Biochemist: The surface covered here is a mostly helical face of a bacterial transcriptional regulator of the BlaI/MecI/CopY family, with leucines and valines in the middle and acidic and basic residues around them. The binder is a nanobody, and both chains are numbered sequentially.
Target sequence: MNTKSSTHPELTETELEVMKTLWSQGESSAREAHERLAHRLGWAYTTSRTTLDRMVDKGLVERRSSHGLYLYDAAVSRPVGLAGLVQRLAGRVLEVEASRVVSLFTEGLELSAEEVAELEALIEESEP
Starting nanobody: EVQLVESGGGLVQAGGSLRLSCVASGITYASLLMAWYRQPPGNERDWVATILGGATDYADSVKGRFTVSRDNAKNTLYLQMNSLEPEDTATYYCWDFTYEIWGQGTLVTVSS

Structure prediction before any mutation:
């Protein structure tokens, strides 16, 4: 194999909003996540719950039971979740250096210095 | 169907200003990332500016002169172009990351 299959998920914009909610709030019930998603996306509760469960099936979200409720948490870190988006933007769409796109994401999503370093490392590892 | 329509291009003298608009229709929520590109006559399309959330970035050739902004309530992306020079002459396109679509373009001509 000349190139590795992508080890970085490519989040849809909708999936990114869900992941942003979990990265910001931490582990959440479907109801707790829904409160943010309803505000941001206008979703009904059933849409939020169904989407969370689909993302569990995709490996983007983990689910566990606690006291009769399901709790959801991000299964990937922000750098891992963003790496595929950064590469798509830099190499295929904007045709600018990945570092430029990382800078944009850093400011737009308020990434920490540690997160930036991890994202940059992931981008470098994925380059052919 | 999602569509992008640019407007606001025209003929302007060097040193002048123009404001371009890109109206997005058919979307159900504001896109995370949009960008402006330009294609000078006889040349390749070049990146100009990007907006992601509240963060912006610019090509070196336009930094300080151009400002990208967005009105999510109107689903409209803007490019304010100041201190225009003949080298800014191009067809300007907007682009949406989520739908991976381009607008039709709007021509800007800067005369000396």
């Amino acid at each position: 194999m000349n190139t590795k299959s992508s080890t970085h998920p490519e989040l849809t914009e909708t999936e990114l909003e869900v992941m942003k909610t979990l990265w910001s709030q931490g582990e959440s019930s479907a109801r707790e996540a829904h409160e943010r998603l309803a505000h941001r996306l206008g979703w009904a509760y059933t849409t939020s719950r169904t989407t969370l469960d689909r993302m569990v099936d995709k490996g983007l979200v983990e689910r566990r039971s606690s006291h009769g409720l399901y709790l959801y948490d991000a299964a990937v870190s922000r750098p891992v979740g963003l790496a595929g988006l950064v590469q798509r933007l830099a190499g295929r769409v904007l045709e600018v250096e990945a570092s430029r796109v990382v800078s944009l994401f850093t400011e737009g999503l308020e990434l920490s210095a540690e997160e930036v370093a991890e994202l940059e490392a992931l981008i470098e590892e994925s380059e052919p | 169907e999602v569509q992008l329509v640019e407007s606001g291009g025209g003929l302007v003298q060097a040193g002048g200003s123009l404001r371009l608009s890109c109206v997005a229709s058919g979307i159900t929520y504001a896109s995370l990332l949009m960008a402006w590109y330009r294609q000078p006559p006889g040349n390749e399309r070049d990146w100009v500016a990007t907006i992601l959330g509240g963060a912006t970035d610019y090509a070196d050739s336009v930094k300080g002169r151009f400002t990208v902004s967005r009105d999510n309530a109107k689903n409209t992306l803007y490019l304010q172009m100041n201190s225009l020079e003949p080298e800014d002459t191009a067809t300007y396109y907007c682009w949406d990351f989520t739908y991976e679509i381009w607008g039709q373009g709007t021509l800007v001509t800067v005369s000396s």
How does the starting design sit on that surface?

Structural biologist: Its CDR3 places Trp95 on the target's Leu89 and Val93, and Phe97 on Leu85, Arg88 and Leu89. Thr98 hydrogen-bonds to the target's Glu13, while Glu100 pairs with Arg88. From CDR2, Leu52 packs around Leu104 and Phe105, and Asp57 forms a salt bridge with Arg100. All of this is computed, not measured: the structures are models, and the binding changes reflect how favorably a structure prediction model rates each variant's interface.

Biochemist: Trial 1 combines A30N, M34R and T98K. Ala30 only grazes Glu13, and Met34 has no lasting contact with the target. What happens?

Structural biologist: Predicted binding is weaker, so the starting design remains the working design. The model finds no placement it trusts for the triple variant, so there are no new contacts to read. Thr98 gives up its modelled hydrogen bond to Glu13, but the three changes came together and none can be singled out.

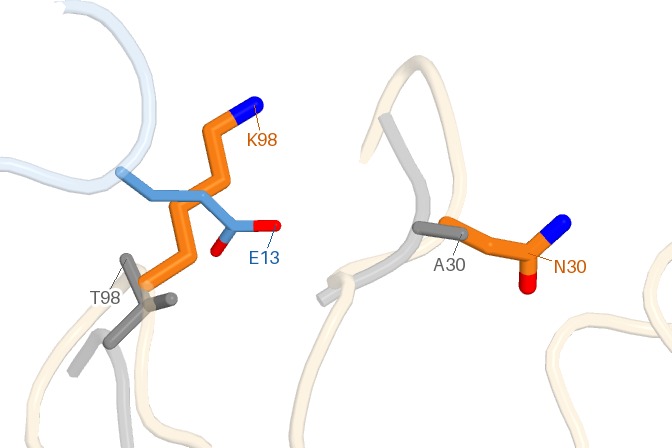
T98K and A30N near the target's Glu13, with the old side chains in gray, the new ones in orange and the target in blue. Throughout, dashed lines are the polar contacts of just the one model drawn; the text goes by what most predictions agree on, which may be fewer bonds.

Biochemist: Trial 2 is A55F, in CDR2, where the small Ala55 rests on the target's Glu107. How does a large aromatic ring do there?

Structural biologist: Predicted binding is weaker, and Ala55 stays. The variant has no reliable modelled position, so its contacts can't be compared. Size is a plausible reason: phenylalanine is far bulkier than alanine and brings no charge or polarity to offer Glu107.

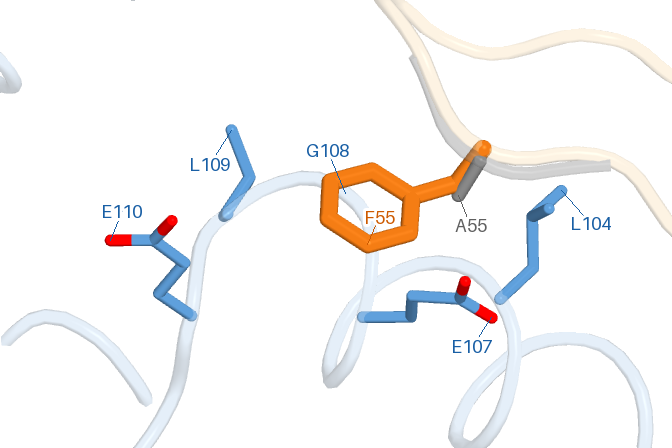
A55F laid onto the earlier design's pose, with the target's Leu104, Glu107, Gly108, Leu109 and Glu110.

Biochemist: Trial 3 is T98F, in CDR3. It replaces the threonine that hydrogen-bonds to Glu13. What does the ring do?

Structural biologist: Predicted binding is stronger, and T98F joins the working design. Phe98 loses the hydrogen bond but packs against Thr12, Glu13 and Leu85 of the target. Nearby, Tyr29 now packs on Thr14, and the backbone of Phe97 hydrogen-bonds to Arg88. The likely reason is the broader nonpolar contact.

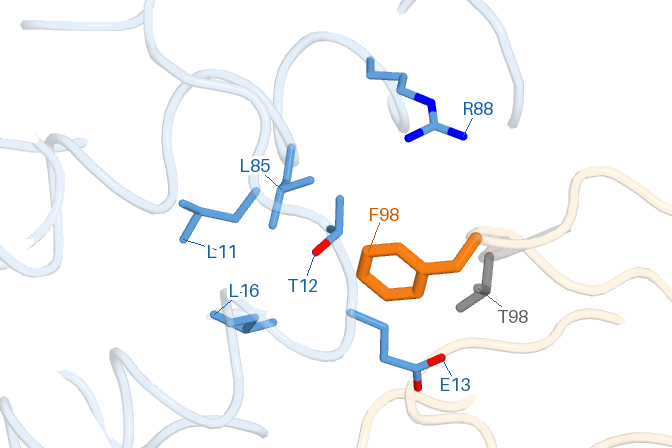
T98F with the target's Leu11, Thr12, Glu13, Leu16, Leu85 and Arg88.

Biochemist: Trial 4 is T50I, in CDR2. Thr50 touches only Leu104. Does a greasier side chain change much?

Structural biologist: It makes predicted binding stronger, so T50I is carried forward. Ile50 keeps Leu104 and adds Leu89 and Leu94. A nonpolar side chain among three leucines is a sensible match, and probably accounts for the gain.

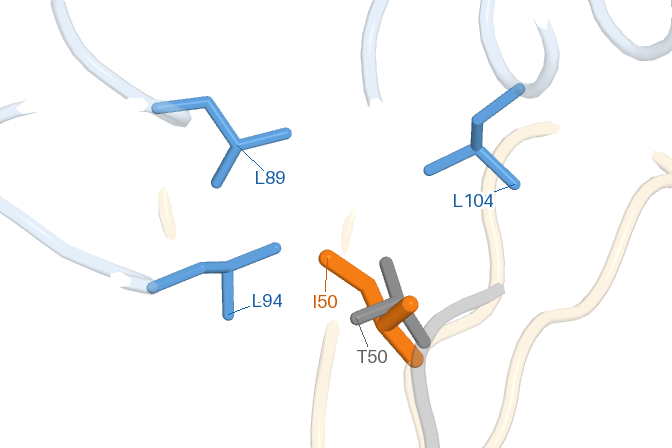
T50I with the target's Leu89, Leu94 and Leu104.

Biochemist: Trial 5 is L33R, in CDR1, where Leu33 packs on the target's Leu89. What follows from a positive charge there?

Structural biologist: Predicted binding is far weaker, and Leu33 is kept. The model no longer settles on a dependable pose. Arginine's charge probably suits this leucine-lined spot badly.

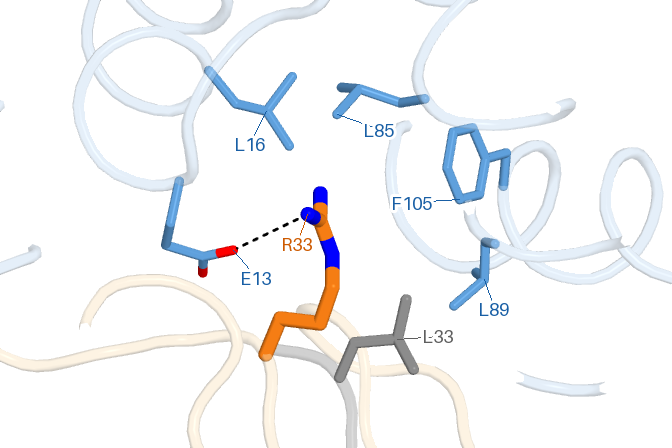
L33R with the target's Glu13, Leu16, Leu85, Leu89 and Phe105.

Biochemist: Trial 6 is G53S, in CDR2. Gly53 just brushes the target's Gly108. Is a small hydroxyl side chain noticed?

Structural biologist: Predicted binding is essentially unchanged, and the working design keeps Gly53. Ser53 does pack on Gly108, but this small extra contact brings no visible benefit by itself.

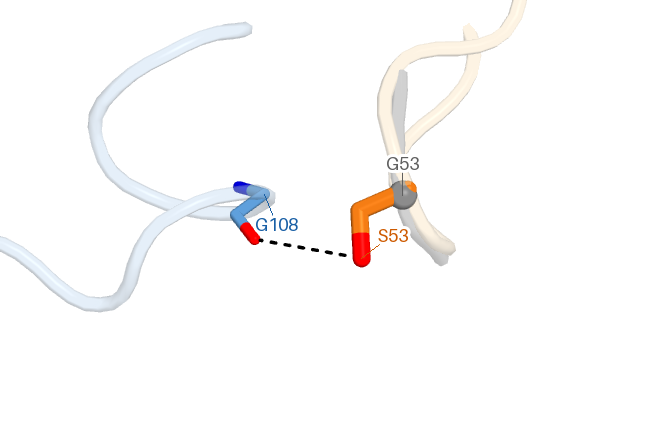
G53S with the target's Gly108.

Biochemist: Trial 7 is F98K. Phe98 packs on Thr12, Glu13 and Leu85; lysine would put a positive charge near Glu13. Which matters more?

Structural biologist: Predicted binding is weaker with lysine, so Phe98 stays. Lys98 still packs on Glu13 but loses Thr12 and Leu85. Elsewhere, Tyr29 drops its packing on Glu13, Ile50 on Leu89 and Phe97 on Val93. Opposite charge apparently doesn't make up for the lost nonpolar contact.

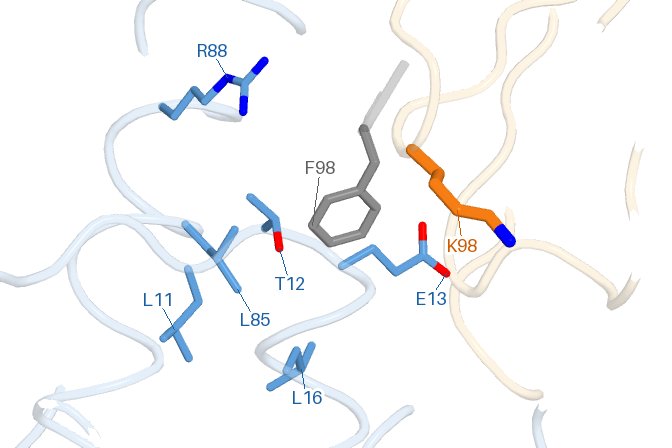
F98K with the target's Leu11, Thr12, Glu13, Leu16, Leu85 and Arg88.

Biochemist: Trial 8 is Y99N, also in CDR3. Tyr99 lies at the edge of Glu13. Does losing the ring matter?

Structural biologist: Predicted binding hardly moves, and Tyr99 remains in the working design. Both side chains make only marginal contact with Glu13, which fits the flat result.

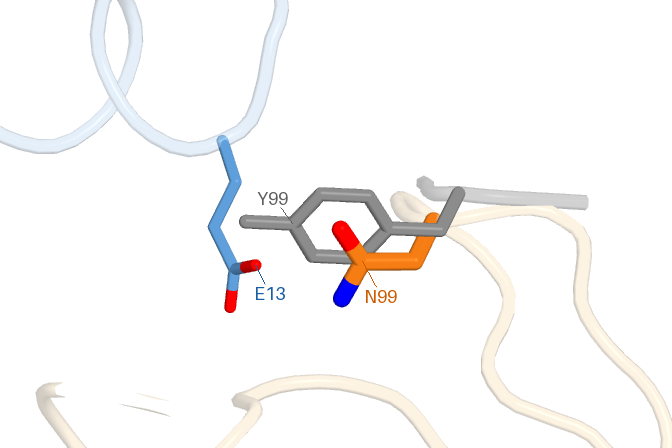
Y99N with the target's Glu13.

Biochemist: Trial 9 combines I50T, A55G and F98K. It touches the Leu89, Leu94 and Leu104 cluster, the Glu107 contact and the Phe98 site at once. What is the result?

Structural biologist: Predicted binding is far weaker, and none of the three is adopted. No trustworthy pose emerges. Two parts have been seen alone: threonine at 50 ranks below isoleucine, and lysine at 98 below phenylalanine. The share due to A55G remains unknown.

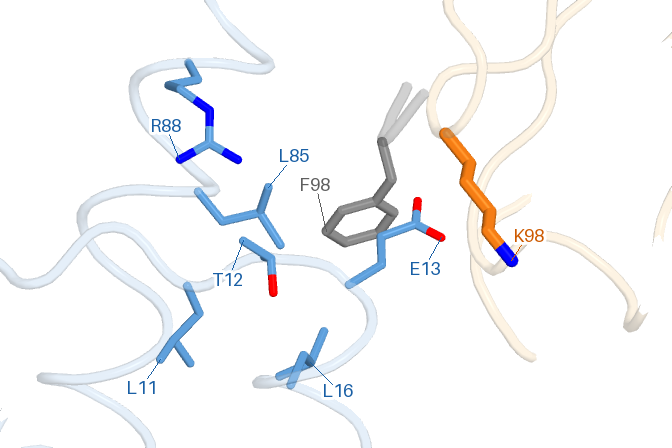
F98K, one of the three changes, with the target's Leu11, Thr12, Glu13, Leu16, Leu85 and Arg88.

Biochemist: Trial 10 combines L32F, L33I and G53S. Leu32 holds Glu13 through a backbone hydrogen bond, Leu33 packs on Leu89, and Gly53 sits by Gly108. How do they do together?

Structural biologist: Predicted binding is stronger, and all three enter the working design. Phe32 keeps the backbone hydrogen bond and adds packing on Leu16 and Leu109. Ser53 packs on Gly108 and hydrogen-bonds to its backbone, while Tyr29 gains a hydrogen bond to Glu13. In exchange, Ile33 has only light contact with Leu89 and Phe105, and Leu52 loses Gly108 and Leu109. The gain belongs to the set, not to any one member.

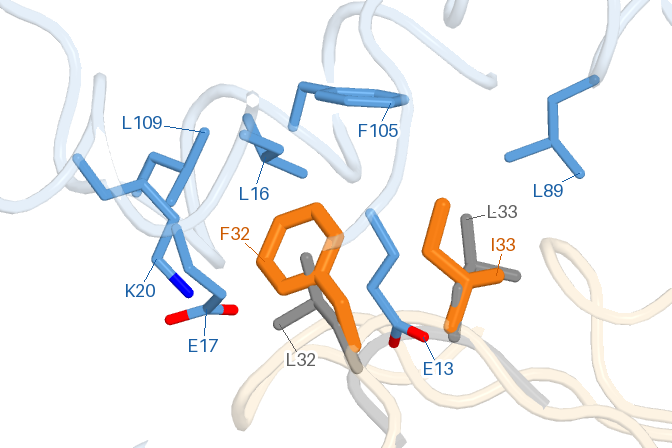
L32F and L33I with the target's Glu13, Leu16, Glu17, Lys20, Leu89, Phe105 and Leu109.

Biochemist: Trial 11 is F32L, which reverses one of those three. Does the ring at 32 carry the gain?

Structural biologist: Predicted binding is about the same without it, so the ring isn't shown to be essential; the working design retains Phe32. Leu32 keeps the backbone hydrogen bond but loses Leu16 and Leu109. Leu52 regains Gly108 and Leu109, while Tyr29 loses its hydrogen bond to Glu13. These shifts may roughly cancel.

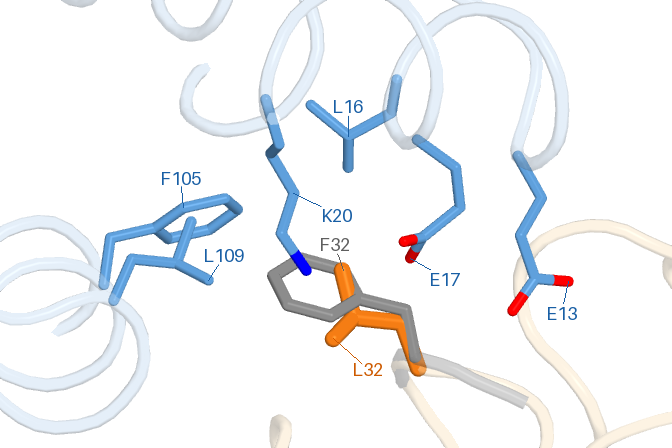
F32L with the target's Glu13, Leu16, Glu17, Lys20, Phe105 and Leu109.

Biochemist: Trial 12 combines I50T, D57A and F98M. Asp57 holds the salt bridge with Arg100, and Phe98 now also reaches Leu16. How does this set fare?

Structural biologist: Predicted binding is far weaker, and the working design is unchanged. Thr50 keeps only Leu104, Ala57 has no salt bridge, and Met98 retains Thr12, Glu13 and Leu85 but not Leu16. Ile33 packs on Leu89, which evidently isn't enough. Losing the charge pair may contribute, though this trial can't separate it from the other changes.

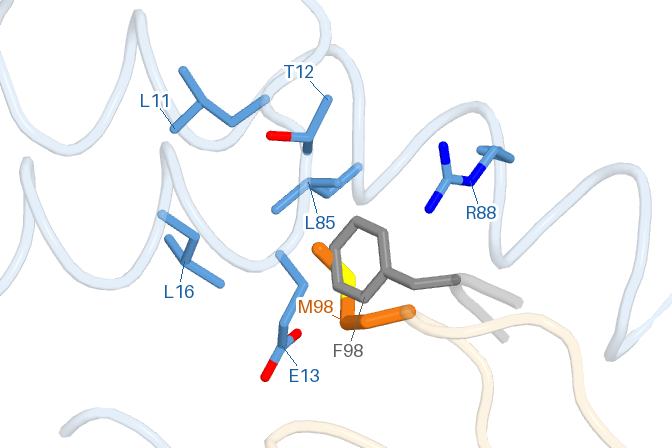
F98M, one of the three changes, with the target's Leu11, Thr12, Glu13, Leu16, Leu85 and Arg88.

Biochemist: Trial 13 is Y29W, in CDR1. Tyr29 hydrogen-bonds to Glu13 and packs on it and Leu41. Can tryptophan replace it?

Structural biologist: Predicted binding is about level, and Tyr29 stays. Trp29 has no lasting contact with the target, while Leu52 gains packing on Gly108. The contacts don't fully explain why so little changes.

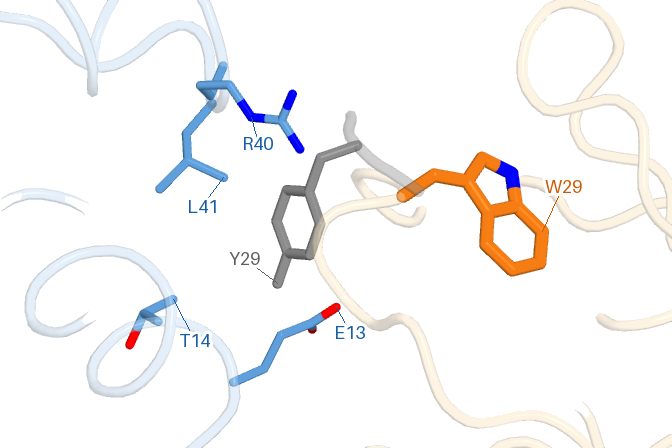
Y29W with the target's Glu13, Thr14, Arg40 and Leu41.

Biochemist: Trial 14 is I33Y. Ile33 lies lightly against Leu89 and Phe105. What does a larger ring with a hydroxyl do?

Structural biologist: Predicted binding is far weaker, so Ile33 is kept. Tyr33 packs on Leu16 and hydrogen-bonds to Lys20, and a few neighbors gain contacts too. But Tyr29 loses its hydrogen bond to Glu13 and its packing on Leu41, and Phe32 loses Leu16. The bigger side chain may disturb its neighbors, although the contacts alone don't account for so large a drop.

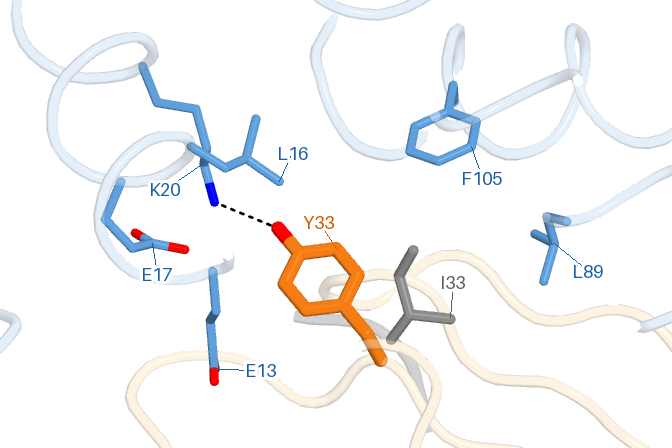
I33Y with the target's Glu13, Leu16, Glu17, Lys20, Leu89 and Phe105.

Biochemist: Trial 15 is F98E, which brings a negative charge to the Phe98 site. How does it compare?

Structural biologist: Predicted binding is weaker, and Phe98 remains. Glu98 hydrogen-bonds to the backbone of Glu13 and packs on that residue, but loses Thr12, Leu16 and Leu85. Tyr29 also lets go of Glu13. Two negative charges close together, with less nonpolar contact, are a likely cause.

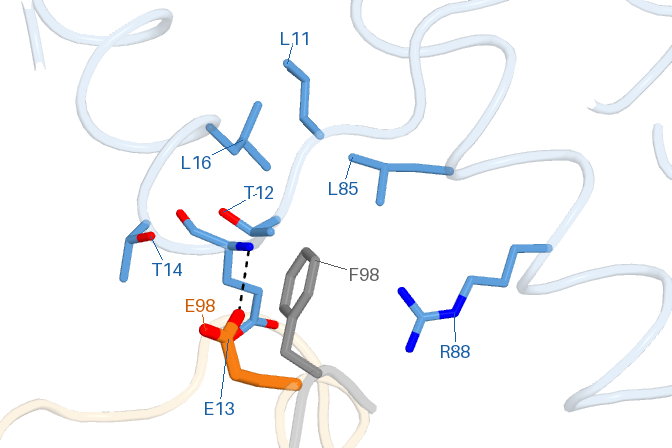
F98E with the target's Leu11, Thr12, Glu13, Thr14, Leu16, Leu85 and Arg88.

Biochemist: Trial 16 is D96G, in CDR3. Asp96 sits near Glu13, and both are negative. What happens when its side chain goes?

Structural biologist: Predicted binding is stronger, and D96G is carried forward. Gly96 makes no lasting contact itself, but Ser31 and Tyr99 now hydrogen-bond to Glu13, while Tyr29 loses its own hydrogen bond there. Relief of the repulsion between like charges is the probable reason.

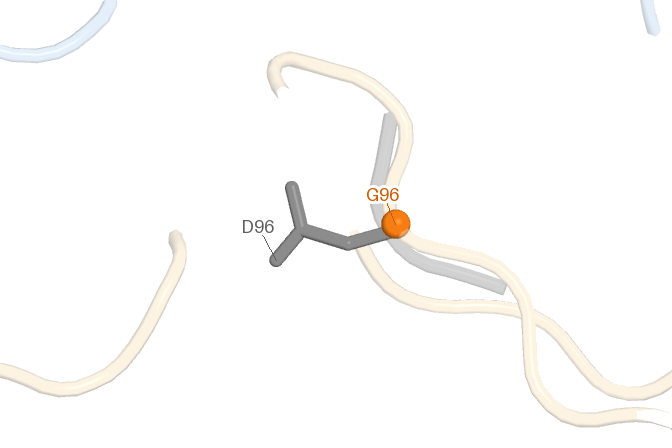
D96G, with no target residue close enough to be drawn.

Biochemist: Which design is the overall best, and how does it compare with the start?

Structural biologist: It is the working design after trial 16, carrying L32F, L33I, T50I, G53S, D96G and T98F. Its predicted binding is far stronger than the start's, and the model is confident of the interface.
Final nanobody: EVQLVESGGGLVQAGGSLRLSCVASGITYASFIMAWYRQPPGNERDWVAIILSGATDYADSVKGRFTVSRDNAKNTLYLQMNSLEPEDTATYYCWGFFYEIWGQGTLVTVSS

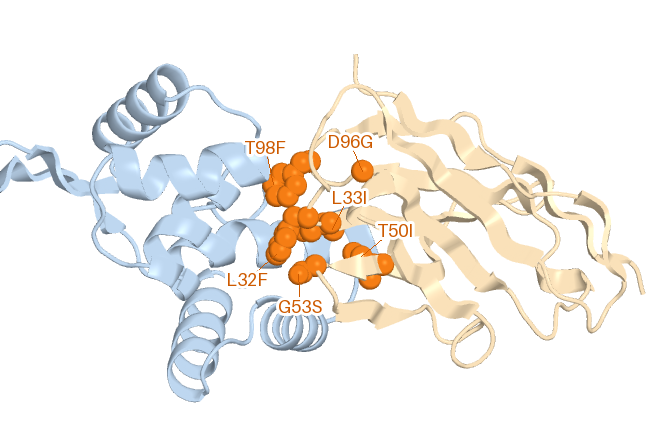
The whole final complex, with the target in pale blue, the binder in pale orange and the side chains that differ from the start as orange spheres.

Biochemist: So what does this target want from a binder?

Structural biologist: The predictions favor nonpolar side chains over its leucines. Position 98 wants phenylalanine, against Thr12, Glu13, Leu16 and Leu85; threonine, lysine and glutamate all rank lower there. Position 50 wants isoleucine, against Leu89, Leu94 and Leu104. Position 33 suits a modest aliphatic residue: arginine and tyrosine both cost a great deal. Trp95 and Phe97 complete the modelled nonpolar contact, though neither was varied.

Biochemist: And the charged residues around it?

Structural biologist: Match them, and avoid like charges. Removing Asp96 near Glu13 helps, and Ser31 and Tyr99 can then hydrogen-bond to that glutamate. Asp57 with Arg100 and Glu100 with Arg88 look worth keeping, but Asp57 was changed only alongside others and Glu100 never. At position 55, by Glu107, avoid phenylalanine; glycine is unresolved. Positions 29 and 32 tolerate the single swaps tried, and serine at 53 is neutral alone, so the predictions give less reason to focus there.